# Mutational analysis of a minibinder against an R3H domain-containing protein

Target, a bacterial R3H domain-containing protein: MSQSDDRTVDQLNEEADIAADYLEGLLDIADYEGDIEMGIRNNRPVVQIVADDDTDIKHLIGRKGEVVDALQQLTRLAVQQKTGERSHLIVDVDGYLKRKRQRLRNMALDAIDEVRETGEPVSLDPMNSFERKIVHDVVREEGMKSRSHGEEPHRYVTVYRKAAAQPAEADGDVDSDVEEFDEE

Starting minibinder: IDEAFEKALKKIKNPKDKREFEKDFKAIIKLAKAFEENGDEDDEYSLRAVEIVIEALIERRAERQ

This is the structural model for those sequences.
Amino acid sequence: MSQSDDRTVDQLNEEADIAADYLEGLLDIADYEGDIEMGIRNNRPVVQIVADDDTDIKHLIGRKGEVVDALQQLTRLAVQQKTGERSHLIVDVDGYLKRKRQRLRNMALDAIDEVRETGEPVSLDPMNSFERKIVHDVVREEGMKSRSHGEEPHRYVTVYRKAAAQPAEADGDVDSDVEEFDEE
Amino acid sequence: IDEAFEKALKKIKNPKDKREFEKDFKAIIKLAKAFEENGDEDDEYSLRAVEIVIEALIERRAERQ
């Protein structure tokens, strides 16, 4: 009758609490001056390590966010150990992932504008699968198509117009490798 | 998982530094022990993530000296 919604909220709160406890222990050991902020966004727990002006937190971010990624993986495993279920919680450090997401969104929007202006496909610089997903999502939201090409670490996204924009173009060279995404 | 911790310990010869290292990484050691007790130690994701975090914290500590 009304079981699913209550359990989802309870699970998300439990994941955030476990994640916060784990990360607080880590910060204490590393002697970092900072706080943990918790929240839920888009049905996912979000835990953010924040710092005041006197704390150099860049070591928790690492080169290209590798430490943030590692912290997220370890925290998800710590949560899974306690709950028995795979966690999709997000760990961010000093807004690093938020800024990275905004930067990728802007890059995607610029590529979309260029496609609209020139009509030619636009390729972005290589990026990892998380970053490519962000670009794909932005492109889909804007009503265009995108496709990933190449192999890691050189895999990249190309943005282009929807092929079905005009019925009069029947026999274009259409690449059938484009994956379809479900619309809601 | 204890392997990443033992690798870091082998780089530290001074007994005082070993105690400080163990104290600094108690939360990471707790996570590693939980995996050892409850699961297969073959998860390369867990080992790599532990090494990345440990190395970042060692680098910060060297910088504070």

All structures and effects on binding described here are computed, and none is measured.

## Trial 1: D24W

With D24W, affinity for the target will probably increase. The starting design has no reliably modelled binding mode, whereas the variant docks with W24, on binder helix 2, against target Y22, G25, L26 and I29. This largely nonpolar patch likely suits a broad indole ring better than a charged aspartate. The variant becomes the reference.

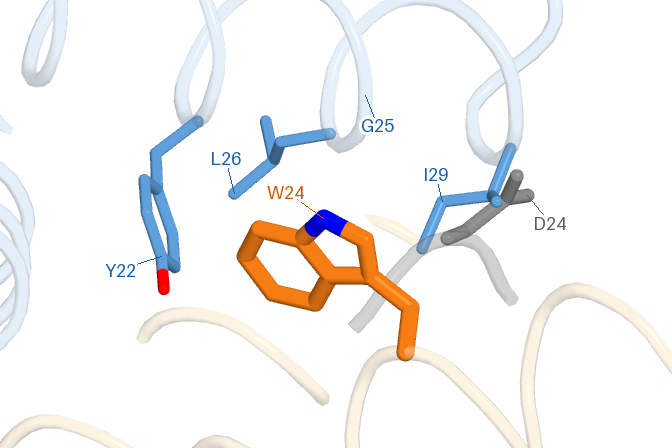
D24W near target Y22, G25, L26 and I29, with the old binder overlaid on the new pose, the old side chain gray, the new one orange and target residues blue. Here and below, any dashes link polar atoms that lie close in one sampled model; the text counts only contacts that most of the models share.

## Trial 2: A49G/R60Y/R61L

The A49G/R60Y/R61L change is predicted to hurt binding severely. In the reference, on binder helix 3, A49 sits against target A70, Q73 and L74, R60 lies along target Y32 and H59, and R61 hydrogen-bonds to the backbone of target I29. The variant cannot be placed reliably. Glycine may loosen the helix and leucine cannot make that hydrogen bond, but the effects are not separable. The reference stands.

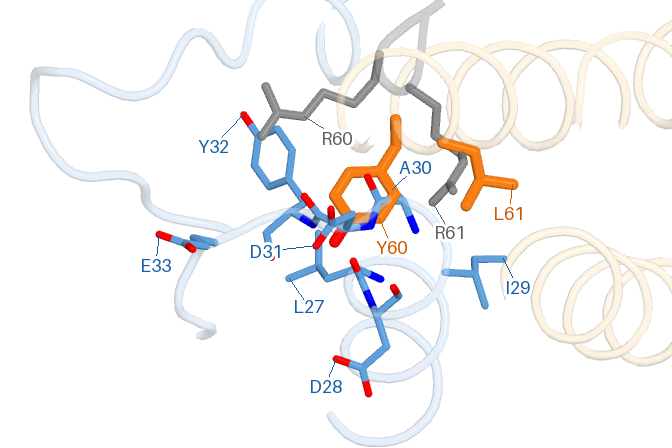
R60Y and R61L overlaid on the earlier design's pose, near target I29, A30, D31 and Y32.

## Trial 3: D43P

Here D43P raises predicted binding. D43, at the start of binder helix 3, only grazes target R86, and proline makes no lasting contact. Elsewhere, binder E41 gains a salt bridge to target R86, Y45 a hydrogen bond to the target A70 backbone, and L31 a contact with target A78. Binder E63 also no longer lies near the like-charged target D56. Proline is well tolerated at helix starts and may act indirectly by stiffening this junction. D43P is carried forward.

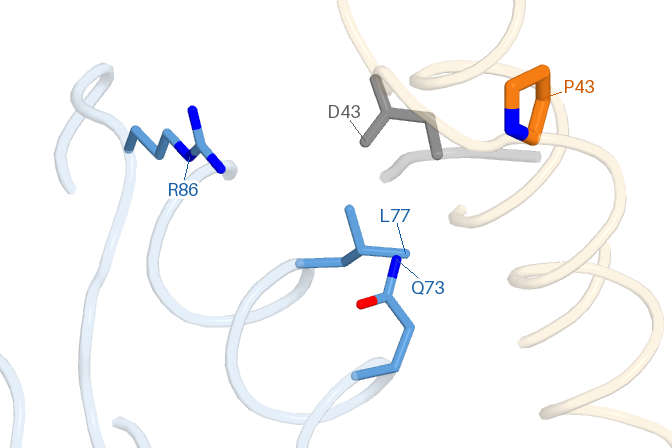
D43P with target Q73, L77 and R86.

## Trial 4: W24Y/L57W/R60W

When W24Y/L57W/R60W is made, modelled binding goes down sharply. The reference has W24 against target L26 and I29, L57 against target L26 and A30, and R60 against target Y32 and H59. No dependable pose remains in the variant. Two new tryptophans may crowd helix 3 against the target, though the smaller ring at 24 could also contribute. The mutations are dropped.

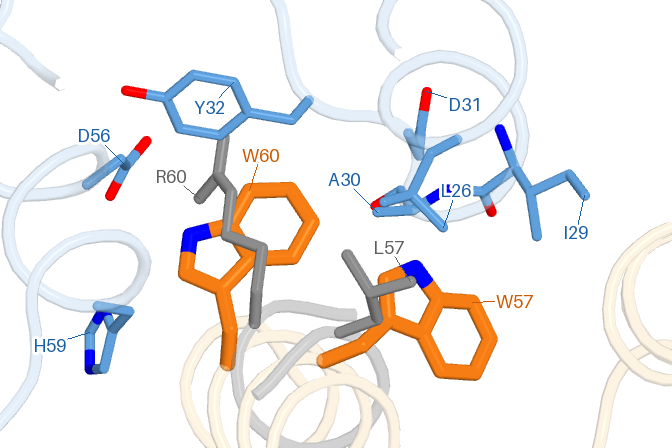
L57W and R60W near target L26, A30, Y32 and H59.

## Trial 5: K26E/G39Y

If K26E/G39Y is introduced, binding is expected to weaken greatly. Neither K26 on binder helix 2 nor G39 in the following loop holds a persistent target contact, yet the variant loses its defined binding mode. The contacts do not explain this, and an effect on the binder's own shape is possible. The reference is unchanged.

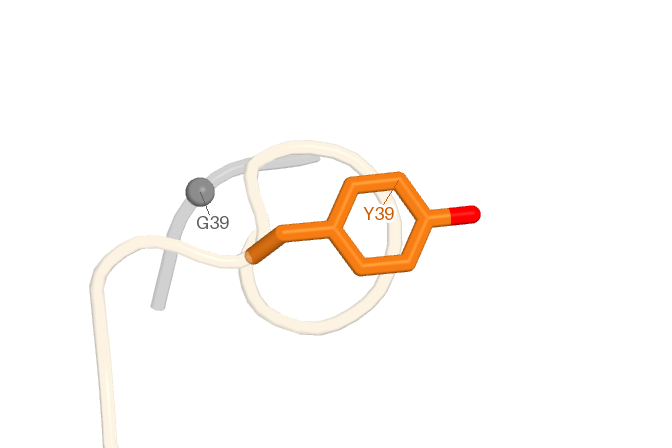
G39Y, with no target residue close enough to be drawn.

## Trial 6: I28V/E41D/A49Y

With I28V/E41D/A49Y, affinity will probably decrease. Binder I28 rests on target L74, whereas valine only brushes target L74 and Y22. D41 loses the salt bridge to target R86, plausibly because aspartate is too short. Y49 keeps alanine's partners, but nearby Y45 and S46 lose their hydrogen bonds to the target A70 backbone and Q73, respectively, suggesting crowding. A new salt bridge from binder R60 to target D56 does not compensate, and the reference is retained.

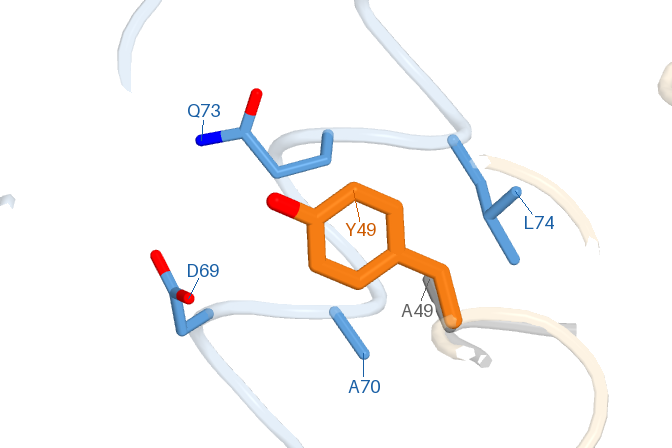
A49Y with target D69, A70, Q73 and L74.

## Trial 7: Y45H/V50S

The Y45H/V50S change is computed to hurt binding. On helix 3, histidine trades tyrosine's hydrogen bond to the target A70 backbone for one to target Q73. Small, polar S50 keeps little of valine's contact with target L74, probably leaving that leucine less well buried. The binder's E41 salt bridge to target R86 and A49 contact with target Q73 also disappear. Neither mutation is kept.

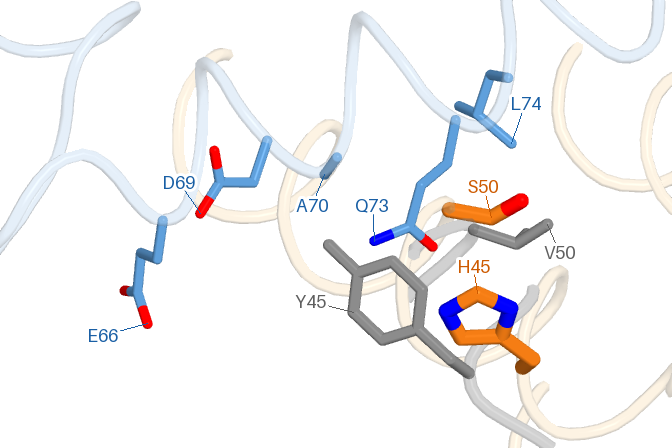
Y45H and V50S near target A70, Q73 and L74.

## Trial 8: E36I/A62I/E63Q

Here E36I/A62I/E63Q raises predicted binding. Binder positions 36, on helix 2, and 62, on helix 3, have no sustained target contact before or after. Q63 preserves glutamate's hydrogen bond to target H59 but no longer packs against it. Removing two negative charges may help against an acidic target, although the contacts offer no clear explanation. All three mutations enter the reference.

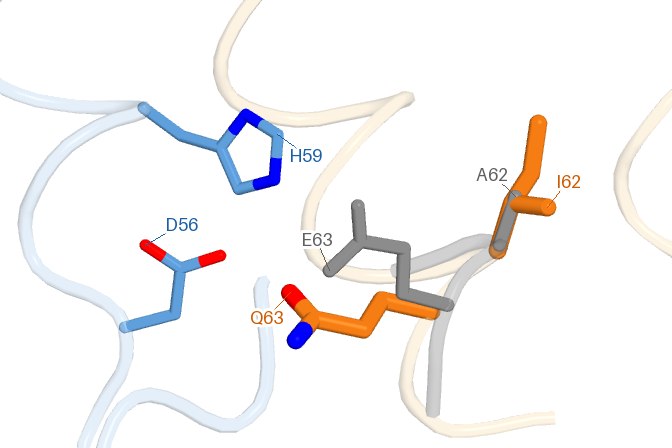
A62I and E63Q with target D56 and H59.

## Trial 9: F35S/E41Y/I52V

When F35S/E41Y/I52V is made, modelled binding falls steeply. F35, on binder helix 2, spans target L77, Q80 and Q81, while serine reaches only L77. Y41 leans on target L77 in place of the salt bridge to R86. V52 keeps target V67 and A70 and adds E66. Binder D40 gains a hydrogen bond to target Q80, and F21 leaves target I29. The lost ring and charge pair are the likeliest causes. The reference stands.

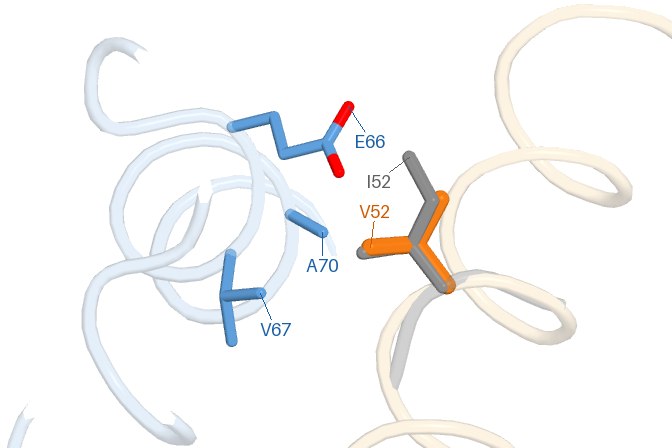
I52V with target E66, V67 and A70.

## Trial 10: G39Y

If G39Y alone is introduced, binding is expected to weaken greatly. Binder G39 has no regular target contact in the reference, yet tyrosine leaves the complex without a reliable pose. The loop may need a backbone conformation that favors glycine, or may lack room for a ring. This mutation could by itself account for trial 5, and it is discarded.

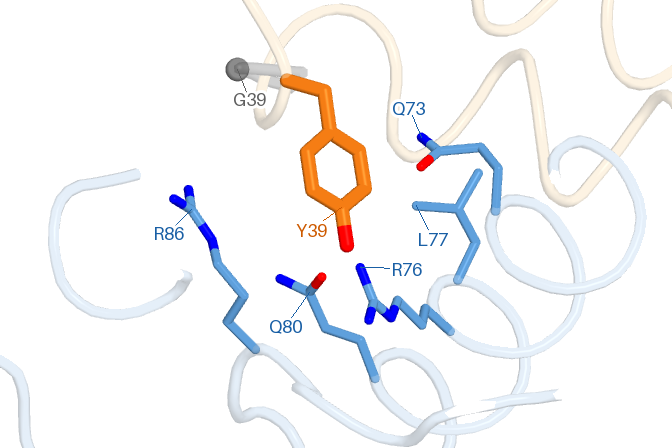
G39Y overlaid on the earlier design's pose, near target L77, Q80 and R86.

## Trial 11: I28F/E59R

With I28F/E59R, affinity will probably increase. On helix 2, phenylalanine extends isoleucine's contact with target L74 to Y22 and L26, plausibly filling the hydrophobic space between them. On helix 3, R59 gives up glutamate's hydrogen bond to target H59 and only skims that residue. Binder E20 now meets target I29, the G39 backbone hydrogen-bonds to target R86, and R60 bonds to the target A30 backbone. Both mutations are carried forward, their shares of the gain unresolved.

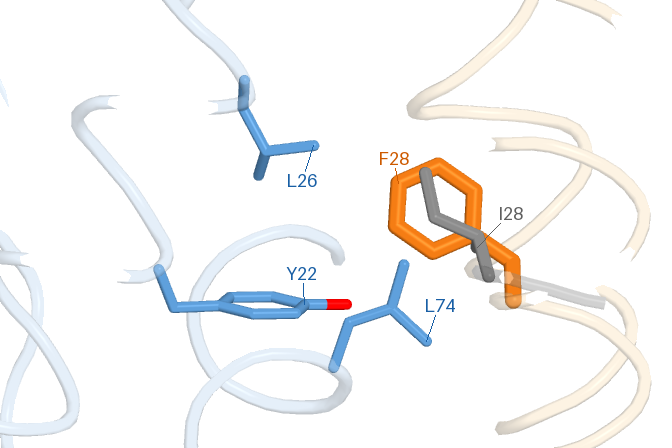
I28F with target Y22, L26 and L74.

## Trial 12: E41Q/A56S/L57F

The E41Q/A56S/L57F change is predicted to hurt binding severely. Neutral Q41 loses the salt bridge and packing with target R86. S56 stays against target V67 and adds a hydrogen bond to the target H59 backbone, while F57 adds target Y32 to leucine's L26 and A30. Binder R60 gains target D56 and H59. However, binder E20 and F21 lose target I29, and W24 loses target Y22, suggesting that added bulk on helix 3 displaces helix 2. The reference is retained.

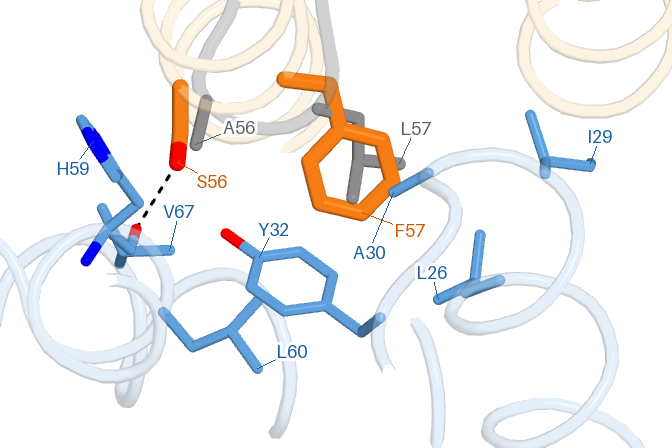
A56S and L57F near target L26, A30, Y32, H59 and V67.

## Trial 13: F5Q/F21L/Q63S

Here F5Q/F21L/Q63S raises predicted binding. Position 5, on binder helix 1, stays clear of the interface, L21 takes over phenylalanine's contact with target I29, and S63, like glutamine, scarcely reaches target H59. The only added contact is between binder R60 and target H59, so the cause of the gain is unclear. The variant becomes the reference.

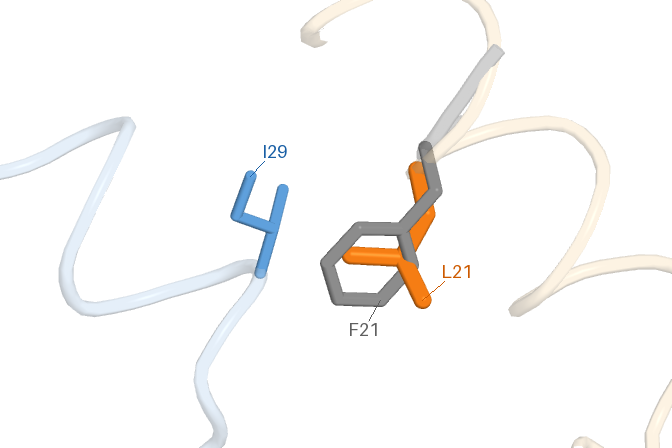
F21L with target I29.

## Trial 14: F35M/G39Y/S46E

When F35M/G39Y/S46E is made, modelled binding goes down sharply. In the reference, F35 covers target L77, Q80 and Q81, the G39 backbone hydrogen-bonds to target Q80, and S46 bonds to target Q73. The variant has no trustworthy pose. Since G39Y alone has this effect in trial 10, little can be inferred about the other two mutations. None is kept.

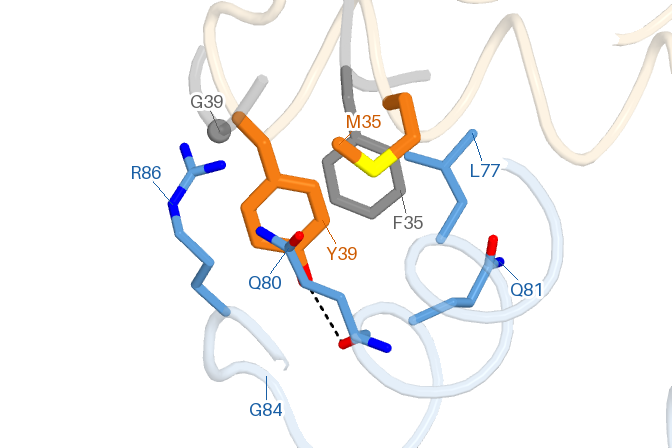
F35M and G39Y near target L77, Q80, Q81 and R86.

## Trial 15: W24D/F35M/E37R

If W24D/F35M/E37R is introduced, binding is expected to weaken. Of tryptophan's partners, target Y22, G25, L26 and I29, aspartate retains only I29. M35 keeps target L77 but exchanges Q80 and Q81 for Y22 and A78, and loop position 37 stays off the interface. Binder F28 loses target Y22 and L31 loses target L77 and A78, while F25 and L57 gain target I29 and R59 gains target H59. The complex still docks, but apparently with poorer packing along helix 2. The reference stands.

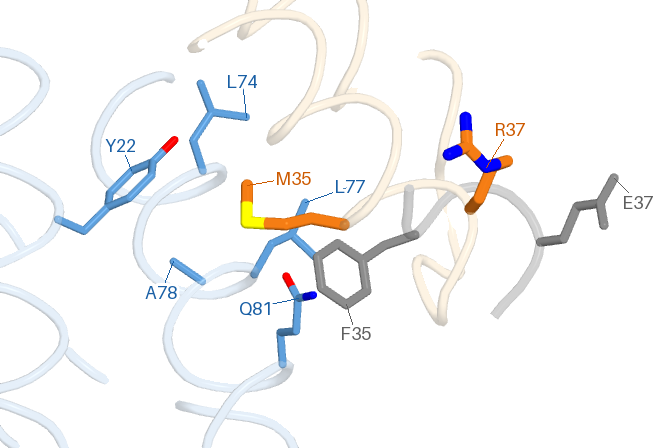
F35M and E37R near target Y22, L77, A78 and Q81, with the old binder overlaid on the new pose.

## Final design and target preferences

The best design is the trial 13 variant, F5Q/F21L/D24W/I28F/E36I/D43P/E59R/A62I/E63S relative to the start. It is predicted to bind far better than the starting design, with a confidently modelled interface.

Final sequence: IDEAQEKALKKIKNPKDKRELEKWFKAFIKLAKAFIENGDEDPEYSLRAVEIVIEALIRRRISRQ

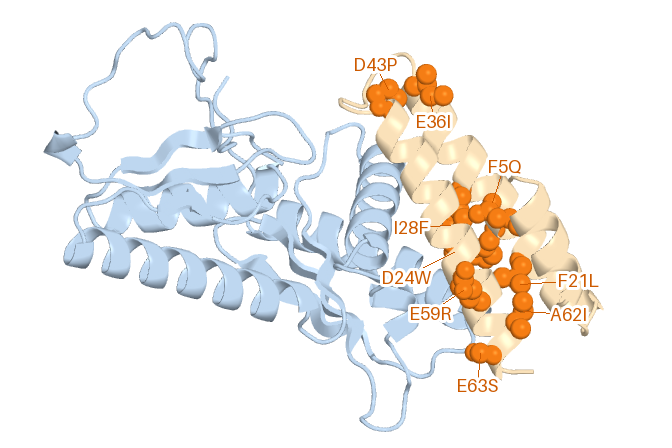
The final complex, with the target pale blue, the binder pale orange and side chains that differ from the start shown as orange spheres.

The predictions favor a hydrophobic face on binder helix 2: L21 and W24 at target I29, W24 and F28 over target Y22 and L26, F28 reaching target L74, and L31 and F35 along target L77 to Q81. On helix 3 they favor small to medium nonpolar side chains, with A49, V50, I52, V53 and A56 covering target V67, A70, L71 and L74, and L57 against target L26 and A30.

Polar contacts flank this core. Binder E41 pairs with target R86, Y45 hydrogen-bonds to the target A70 backbone, and S46 to target Q73. Binder R60 bonds to the backbone of target A30 and D31, and R61 and R64 form salt bridges with target D31. Glycine at 39 and proline at 43 appear to support the junction between the two helices.

The predictions most clearly disfavor tyrosine at 39 and aspartate in place of tryptophan at 24. They also argue against replacing E41, shrinking 28, 35 or 50, and placing aromatic rings at 49, 57 or 60, although these changes are seen only in combination with others.